# Shaping a nanobody against a Bacillaceae thioesterase domain-containing protein

The starting design was a 117-residue nanobody (VHH) set against a patch of strands, helix and loops on its target, a thioesterase domain-containing protein from Bacillaceae. Every structure and binding outcome here was computed, not measured.

Target sequence: MEHNNRMNPFRRYLGLKDFKSRDGFFEVRIDIFPDLLNFSGNVHGGVIASLVDMSIGNAVHPVLNENQYSTTVELKINYLKPLNGKTFTARSCLLHKGKTLLVGKADIFNEHDQLVATGTATFMILNKYNKKL

Starting nanobody: QLQLVESGGGLVQAGGSLRLSCTASGSTDYSGWFRQGPGKEREFVAVIFTDGGRTYYVDSVKGRFTISRDNAKNTLYLQMNSLKSEDTAVYYCAASRNYWRPGDRYWGKGTRVTVSS

Structure prediction before any mutation:
Amino acid sequence: MEHNNRMNPFRRYLGLKDFKSRDGFFEVRIDIFPDLLNFSGNVHGGVIASLVDMSIGNAVHPVLNENQYSTTVELKINYLKPLNGKTFTARSCLLHKGKTLLVGKADIFNEHDQLVATGTATFMILNKYNKKL
Amino acid sequence: QLQLVESGGGLVQAGGSLRLSCTASGSTDYSGWFRQGPGKEREFVAVIFTDGGRTYYVDSVKGRFTISRDNAKNTLYLQMNSLKSEDTAVYYCAASRNYWRPGDRYWGKGTRVTVSS
Repeated sequence: MEHNNRMNPFRRYLGLKDFKSRDGFFEVRIDIFPDLLNFSGNVHGGVIASLVDMSIGNAVHPVLNENQYSTTVELKINYLKPLNGKTFTARSCLLHKGKTLLVGKADIFNEHDQLVATGTATFMILNKYNKKL
Repeated sequence: QLQLVESGGGLVQAGGSLRLSCTASGSTDYSGWFRQGPGKEREFVAVIFTDGGRTYYVDSVKGRFTISRDNAKNTLYLQMNSLKSEDTAVYYCAASRNYWRPGDRYWGKGTRVTVSS
């Protein structure tokens, strides 16, 4: 909680940490805790999808103008292996920067560096409504 | 607090080249260039990420502009070739210390580039 300065509540709840940029990719890590698990003891697919979306969003922000923001308009996930254990990592990058649309990808790795999910997302660039000067 | 100082702007004929520099007072997660032309909003030009060197450009400058950095000097460069009158703008260095924090972007004071026909 002490380092939750400007992160939104959902990012704080998930405990996103160890942010870094490596080899042109953004990385973020999450420790697995009981609230993330389904009845089978695996991380919920919705949690994985949320991390794909947020991780790609980190790659989108640096290429936006001051008067712009973005919103997800499409998210597609392929779940390749059950995710369990102690931690997992999202690795993302931007694939396309257009005038209106941004496309990114993110891969999800377990603690053994095995790919457990892969996803793509399309973001729409929007202008901030009512922005002053 | 992060301070950014740009240099290298000036007057150049169309078709010519300029190299902009930006020195940062500390480490950054990414750094890049934005520009503001006459009567326009400040727009994205290019960004480079500190680790790995991944770059992105606005379409209008692809193939003409190259962003690079010298990590030892905390210095960001923009090589601008084949300049057009539409490239006339104040060019601002931008950087982030913590890319994951909303609003964590710092700006230089800008350097003016004028491209004459």

Residues are numbered sequentially along each chain, without an antibody numbering scheme. Binder Y30, F44, F49 and Y56 covered a largely hydrophobic surface formed by target F26, P62, V63 and L94. Binder Y99 and W100 gathered around target F19, while at a polar edge, binder E41 hydrogen-bonded to target N67 and binder R42 formed a salt bridge with target E66. All mutations below are in the binder.

## 1. R54I

The R54I variant was predicted to bind better than the starting design and became the current lead. Arginine had hydrogen-bonded to the backbone of target G24 and touched C93; isoleucine lay against target G24, F25 and F26. A compact hydrophobic side chain plausibly suited this aromatic surface. The pose also shifted, however, bringing binder Y56 onto target F26 in place of binder Y99, so the benefit may not have been purely local.

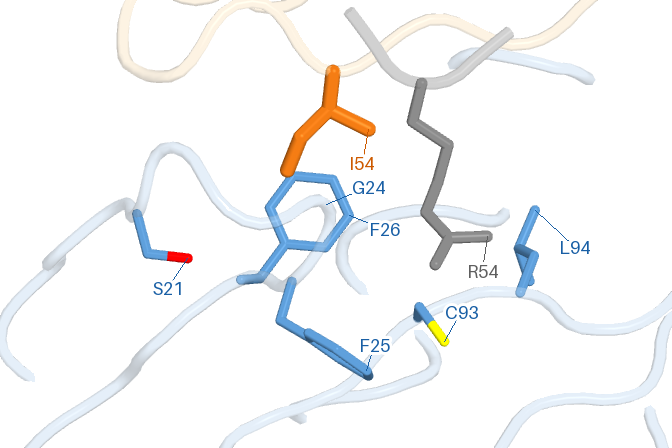
R54I, with the old side chain in gray, the new one in orange, and target residues including G24, F25, F26 and C93 in blue. These views use one predicted model apiece and draw its polar contacts as dashes; the text follows the consensus of the predictions, so the two can differ.

## 2. R105N

By the model's reckoning, R105N was a far weaker binder than the current lead. Arginine had hydrogen-bonded to the backbone of target H61 and L64, and the mutant could not be placed reliably. Asparagine can also donate hydrogen bonds, but was probably too short to reach the same atoms.

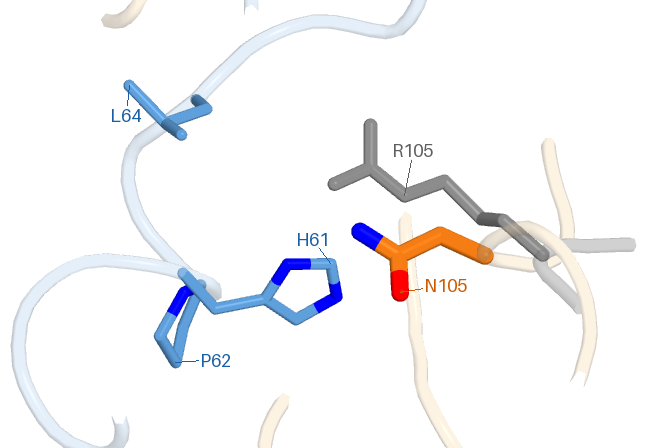
R105N beside target H61, P62 and L64.

## 3. Y30R/G52L

On evaluation, Y30R/G52L was predicted to bind much more weakly than the current lead. Binder Y30 had rested on target P62, and binder G52 had grazed target S21 and R22. No dependable pose emerged. Losing ring-against-proline packing or crowding the glycine site could each have been responsible.

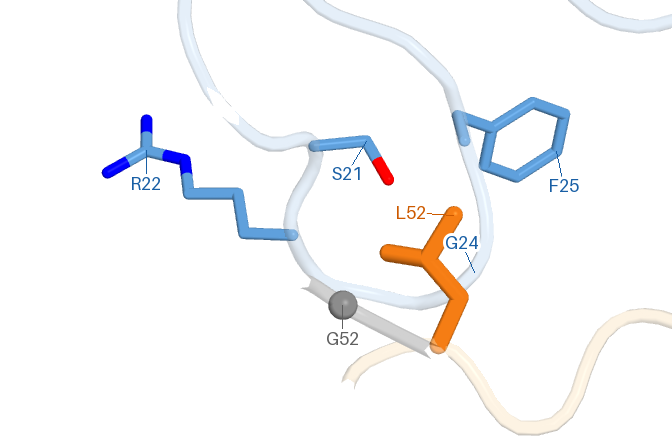
G52L near target S21, R22, G24 and F25.

## 4. Y99T/R101K

When Y99T/R101K was introduced into the current lead, predicted binding declined sharply. Binder Y99 had contacted target K20 and N58, and binder R101 had lain against target R6. The shorter replacements may have failed to reach these partners, but the modelled complex was too uncertain to tell.

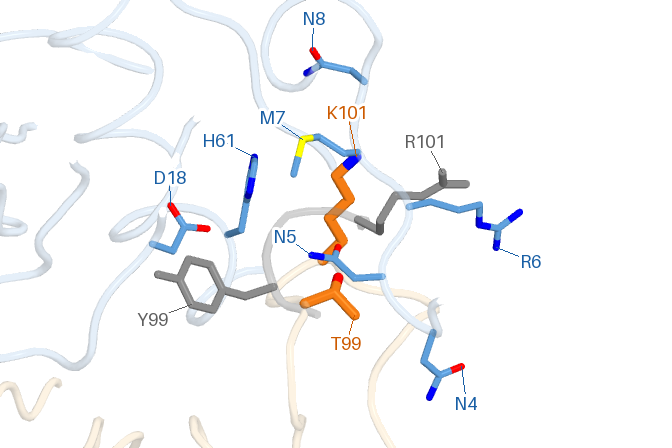
Y99T/R101K with target residues including R6, M7, D18 and H61.

## 5. D51Q/R101Y

In silico, the affinity of D51Q/R101Y was on par with the current lead, which was retained. Binder position 51 traded packing against target K20 for a backbone hydrogen bond to S21. Tyrosine at 101 spread over target N5, R6 and M7, where arginine had met only R6. The broader contact brought no evident net benefit.

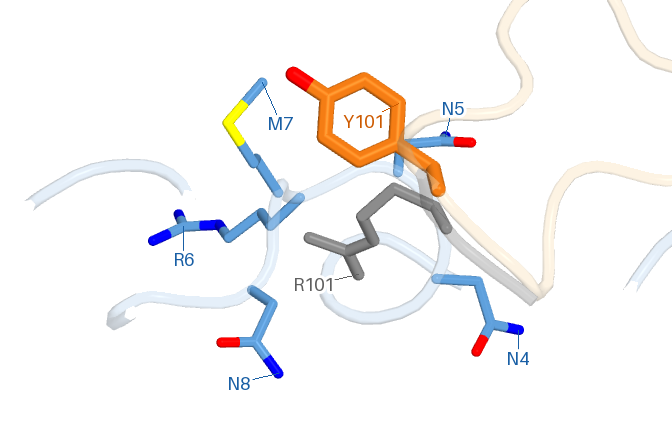
R101Y beside the target loop from N4 to N8.

## 6. F49W/Y56V

The prediction for F49W/Y56V was that it bound worse than the current lead. Tryptophan at 49 kept target F26 and P62 and added F19. Valine at 56 still touched target V63 and L94, but lost F26, A59 and the hydrogen bond to the L94 backbone. Hydrogen bonds to target N65 and N67 disappeared too. These losses may have outweighed the larger ring's extra reach.

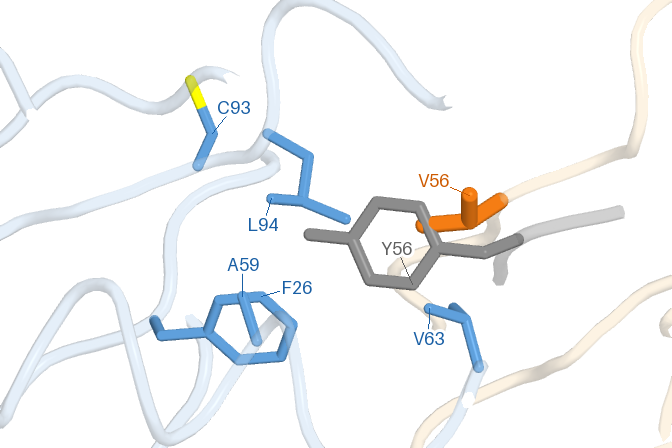
Y56V among target F26, A59, V63 and L94.

## 7. G52Q/N98L

The model rated G52Q/N98L a far weaker binder than the current lead. Glutamine at 52, like glycine, only brushed the region around target S21. Binder N98 had been in marginal contact with target N4, and leucine found no consistent partner. These small contact changes did not explain so large a decline.

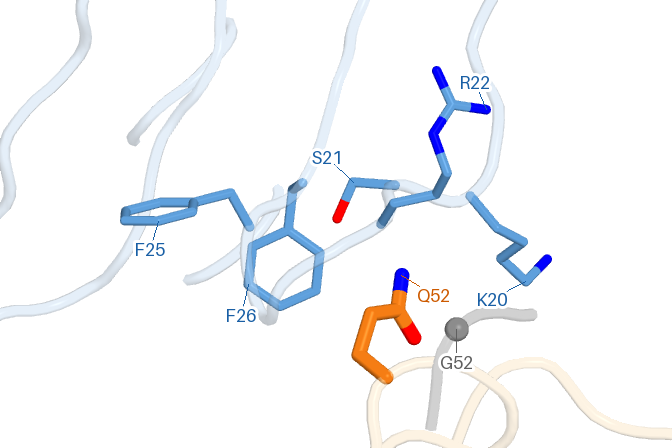
G52Q near target K20, S21, R22 and F25.

## 8. Y99F/R101F

Once evaluated, Y99F/R101F was expected to bind more strongly than the current lead, and both mutations were carried forward. Without its hydroxyl, the ring at 99 moved from target K20 to F19 and F26, while its backbone hydrogen-bonded to target N58. Phenylalanine at 101 kept target R6 and added H3 and M7. Both changes plausibly buried more nonpolar surface, though neither was tested alone.

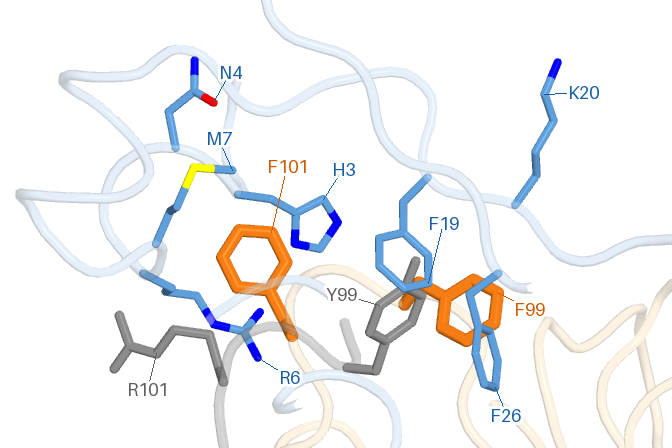
Y99F/R101F with target H3, R6, M7, F19 and F26.

## 9. F99I/W100F

With F99I/W100F introduced, modelled binding improved, making this design the current lead. Isoleucine at 99 packed against target F19 and N58, giving up F26 and the backbone hydrogen bond. Phenylalanine at 100 retained tryptophan's contacts with target M7, L16, K17 and F19 and also reached V28. Smaller hydrophobic side chains may have let the nanobody settle more closely: binder F49 now met target F19, and binder R42 gained a backbone-to-backbone hydrogen bond with target E66. A salt bridge between binder D104 and target R6 was lost.

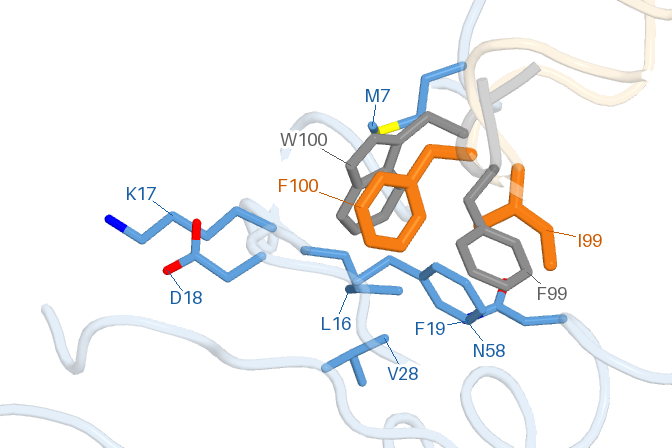
F99I/W100F among target M7, L16, F19, V28 and N58.

## 10. F49H

The computed affinity of F49H fell far below that of the current lead. Phenylalanine had bridged target F19, F26 and P62, whereas histidine touched only F26. Contacts with target E66 and N67 were also lost. This single mutation suggested that a smaller, more polar ring was a poor match for the hydrophobic centre of the site.

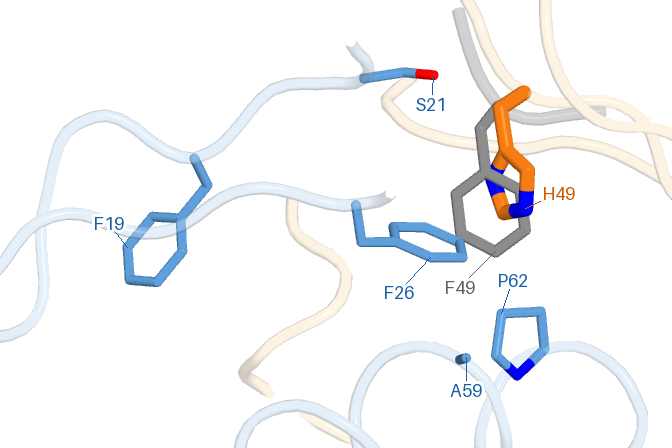
F49H beside target F19, F26 and P62.

## 11. F101L/G103N

For F101L/G103N, the prediction was about the same binding, so the current lead stayed. Leucine covered target N5, R6 and M7 as phenylalanine had, and asparagine at 103, like glycine, hydrogen-bonded to the backbone of target N4. This target loop apparently did not require an aromatic partner.

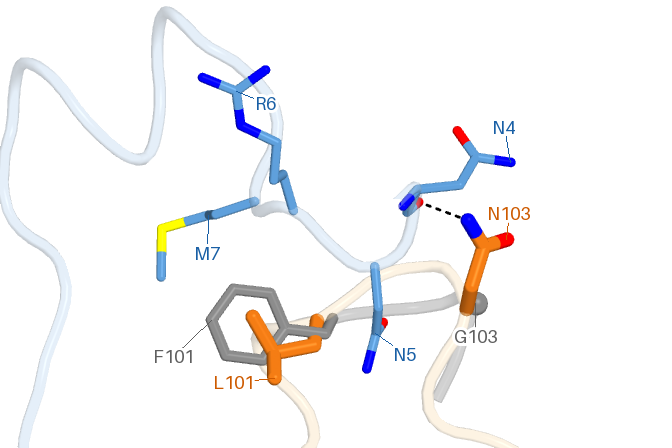
F101L/G103N along target N4, N5, R6 and M7.

## 12. F101H

By the model's estimate, F101H was about as good a binder as the current lead, and it was not adopted. Histidine kept target M7 but let go of N5 and R6, while binder F100 picked up target N58. The substitution that had been so costly at 49 was tolerated here, suggesting that broad packing at 101 mattered less.

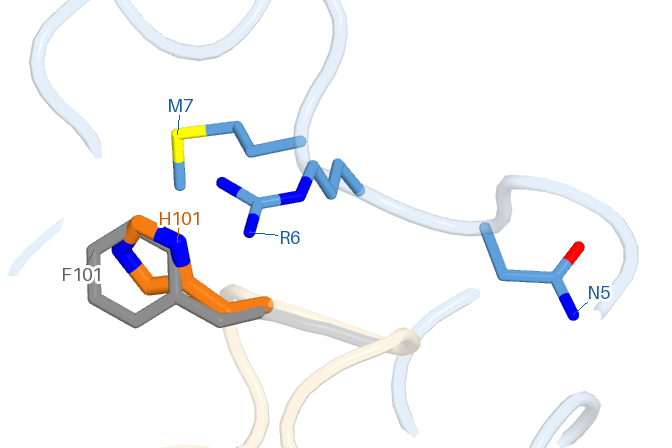
F101H next to target N5, R6 and M7.

## 13. F49Y/F101V

Evaluation of F49Y/F101V predicted weaker binding than for the current lead. Tyrosine at 49 gained a hydrogen bond to the backbone of target A59 but lost F19; valine at 101 kept target R6 and M7 but lost N5. Given the tolerance at 101, a hydroxyl in the hydrophobic centre was the likelier cause, although this design did not isolate it.

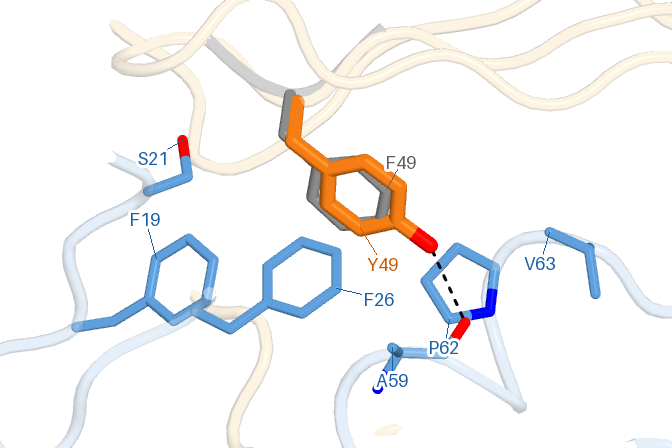
F49Y among target F19, F26, A59 and P62.

## 14. V47W/Y56W

When V47W/Y56W entered the current lead, predicted binding dropped steeply. Binder V47 had only skimmed target P62 and V63, while binder Y56 had fitted against target F26, V63 and L94 and bonded to the L94 backbone. Two tryptophans may have overfilled this region, but there was no trustworthy pose to confirm it.

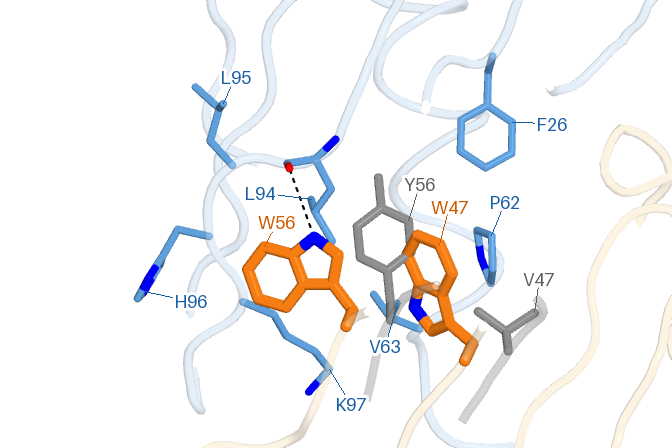
V47W/Y56W with target F26, P62, V63 and L94.

## 15. G52W/I54D

In silico, the affinity of G52W/I54D declined greatly relative to the current lead. Tryptophan replaced glycine's backbone-to-backbone bond to target S21 with another hydrogen bond and packing against S21 and R22. Aspartate hydrogen-bonded to target S21, R22 and G24 but abandoned isoleucine's packing on F25 and F26. Binder D51 and Y56 also lost hydrogen bonds. The new polar contacts may not have repaid those losses and the cost of stripping water from a charged group.

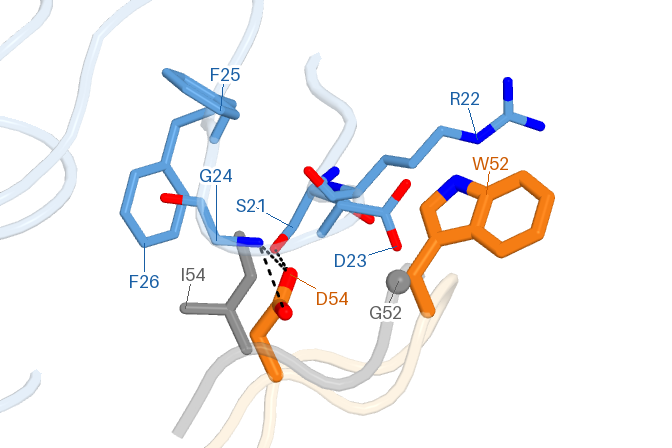
G52W/I54D along the target segment from S21 to F26.

## 16. D51S/Y56H

D51S/Y56H came out as a worse binder than the current lead in the prediction. Serine at 51 kept aspartate's backbone bond to target S21 and added further hydrogen bonding there. Histidine at 56 retained target V63 and L94 but lost F26 and the L94 backbone bond. Valine had lost these too, hinting that tyrosine's reach and hydroxyl mattered.

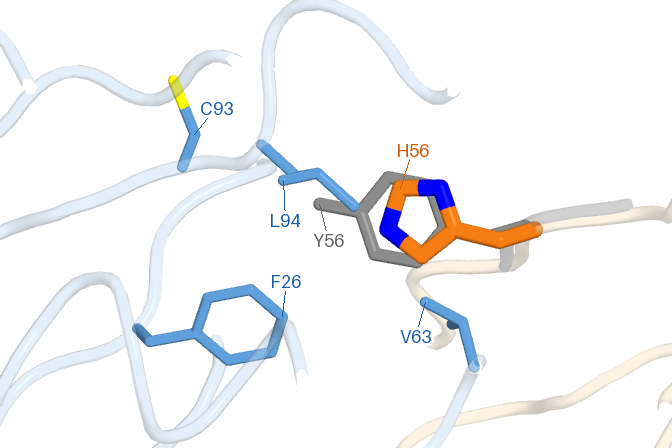
Y56H beside target F26, V63, C93 and L94.

## 17. Y30W/F100I

The model judged Y30W/F100I about as good a binder as the current lead, which remained in place. Tryptophan at 30 rested on target P62 as tyrosine had. Isoleucine at 100 kept target L16, K17, F19 and V28, lost M7 and made a backbone hydrogen bond to R11. Binder F101 shifted from target R6 and M7 to R11 and R12. An aliphatic side chain thus seemed workable at 100.

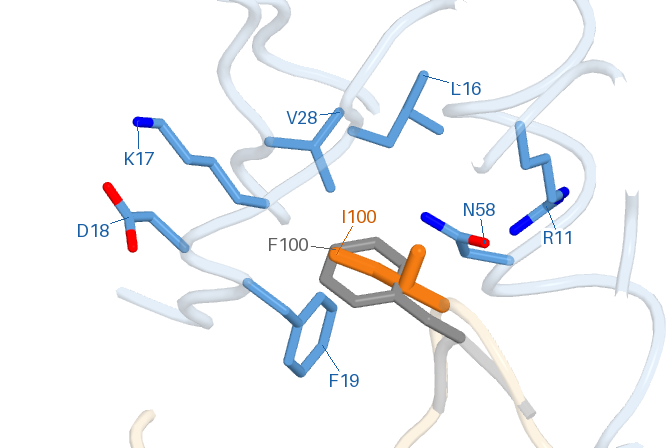
F100I among target R11, L16, K17, F19 and V28.

## 18. I54W/F100H

When evaluated, I54W/F100H was predicted to bind far more weakly than the current lead. Tryptophan at 54 kept target G24 and F26 but lost S21 and F25, and binder G52 lost its backbone bond to target S21. Histidine at 100 hydrogen-bonded to target N58 but gave up K17 and F19. Excess bulk at 54, polarity at 100, or both could have accounted for the decline.

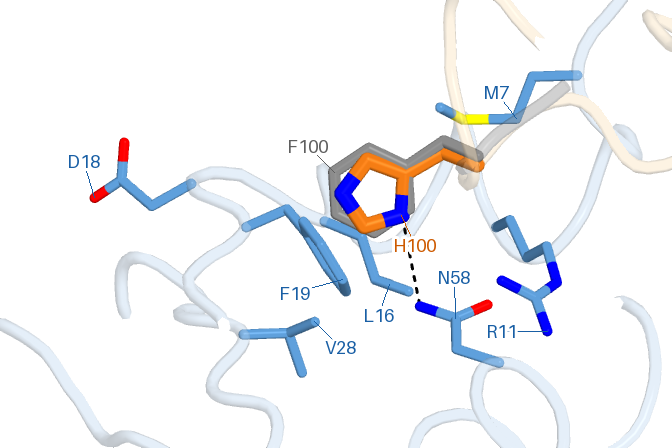
F100H among target M7, L16, F19, V28 and N58.

## What this target wants from a binder

The best design overall was design 9, carrying R54I/Y99I/W100F/R101F relative to the start. It was predicted to bind far better than the starting nanobody, with a confidently modelled interface.

Final nanobody: QLQLVESGGGLVQAGGSLRLSCTASGSTDYSGWFRQGPGKEREFVAVIFTDGGITYYVDSVKGRFTISRDNAKNTLYLQMNSLKSEDTAVYYCAASRNIFFPGDRYWGKGTRVTVSS

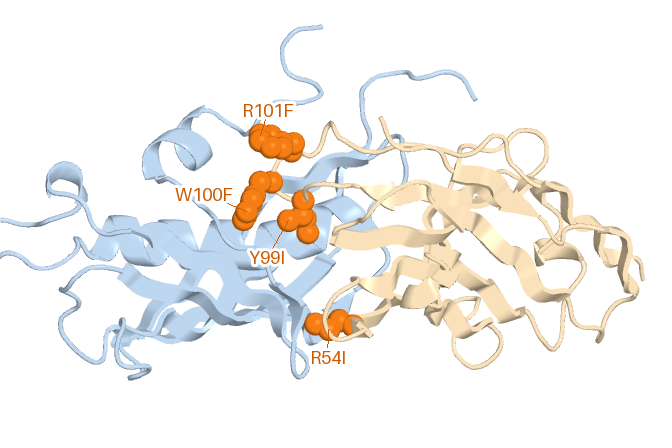
The whole final complex, with the target in pale blue, the binder in pale orange and the side chains that differ from the start as orange spheres.

The predictions favored well-fitted hydrophobic side chains around target F19, F26 and P62. The clearest evidence, from single mutations, supported phenylalanine at binder position 49 and isoleucine at 54. Paired mutations supported isoleucine at 99, phenylalanine or isoleucine at 100, and tyrosine at 56, which combined packing with a hydrogen bond to the target backbone. Binder position 101 was more permissive, accepting phenylalanine, leucine or histidine.

Around that core, the predictions favored keeping arginine at binder position 105. Binder E41, R42 and F44 held the target loop from N65 to N67, though they were never varied. Glycine appeared safest at binder position 52: every design that enlarged it fared far worse, albeit always alongside another mutation.

The changes to avoid, by these predictions, were polar substitutions within the hydrophobic patch, extra bulk at closely fitted positions, and a shorter side chain at 105. Added hydrogen bonds did not rescue designs that surrendered packing against target F19 or F26 along with hydrophobic character.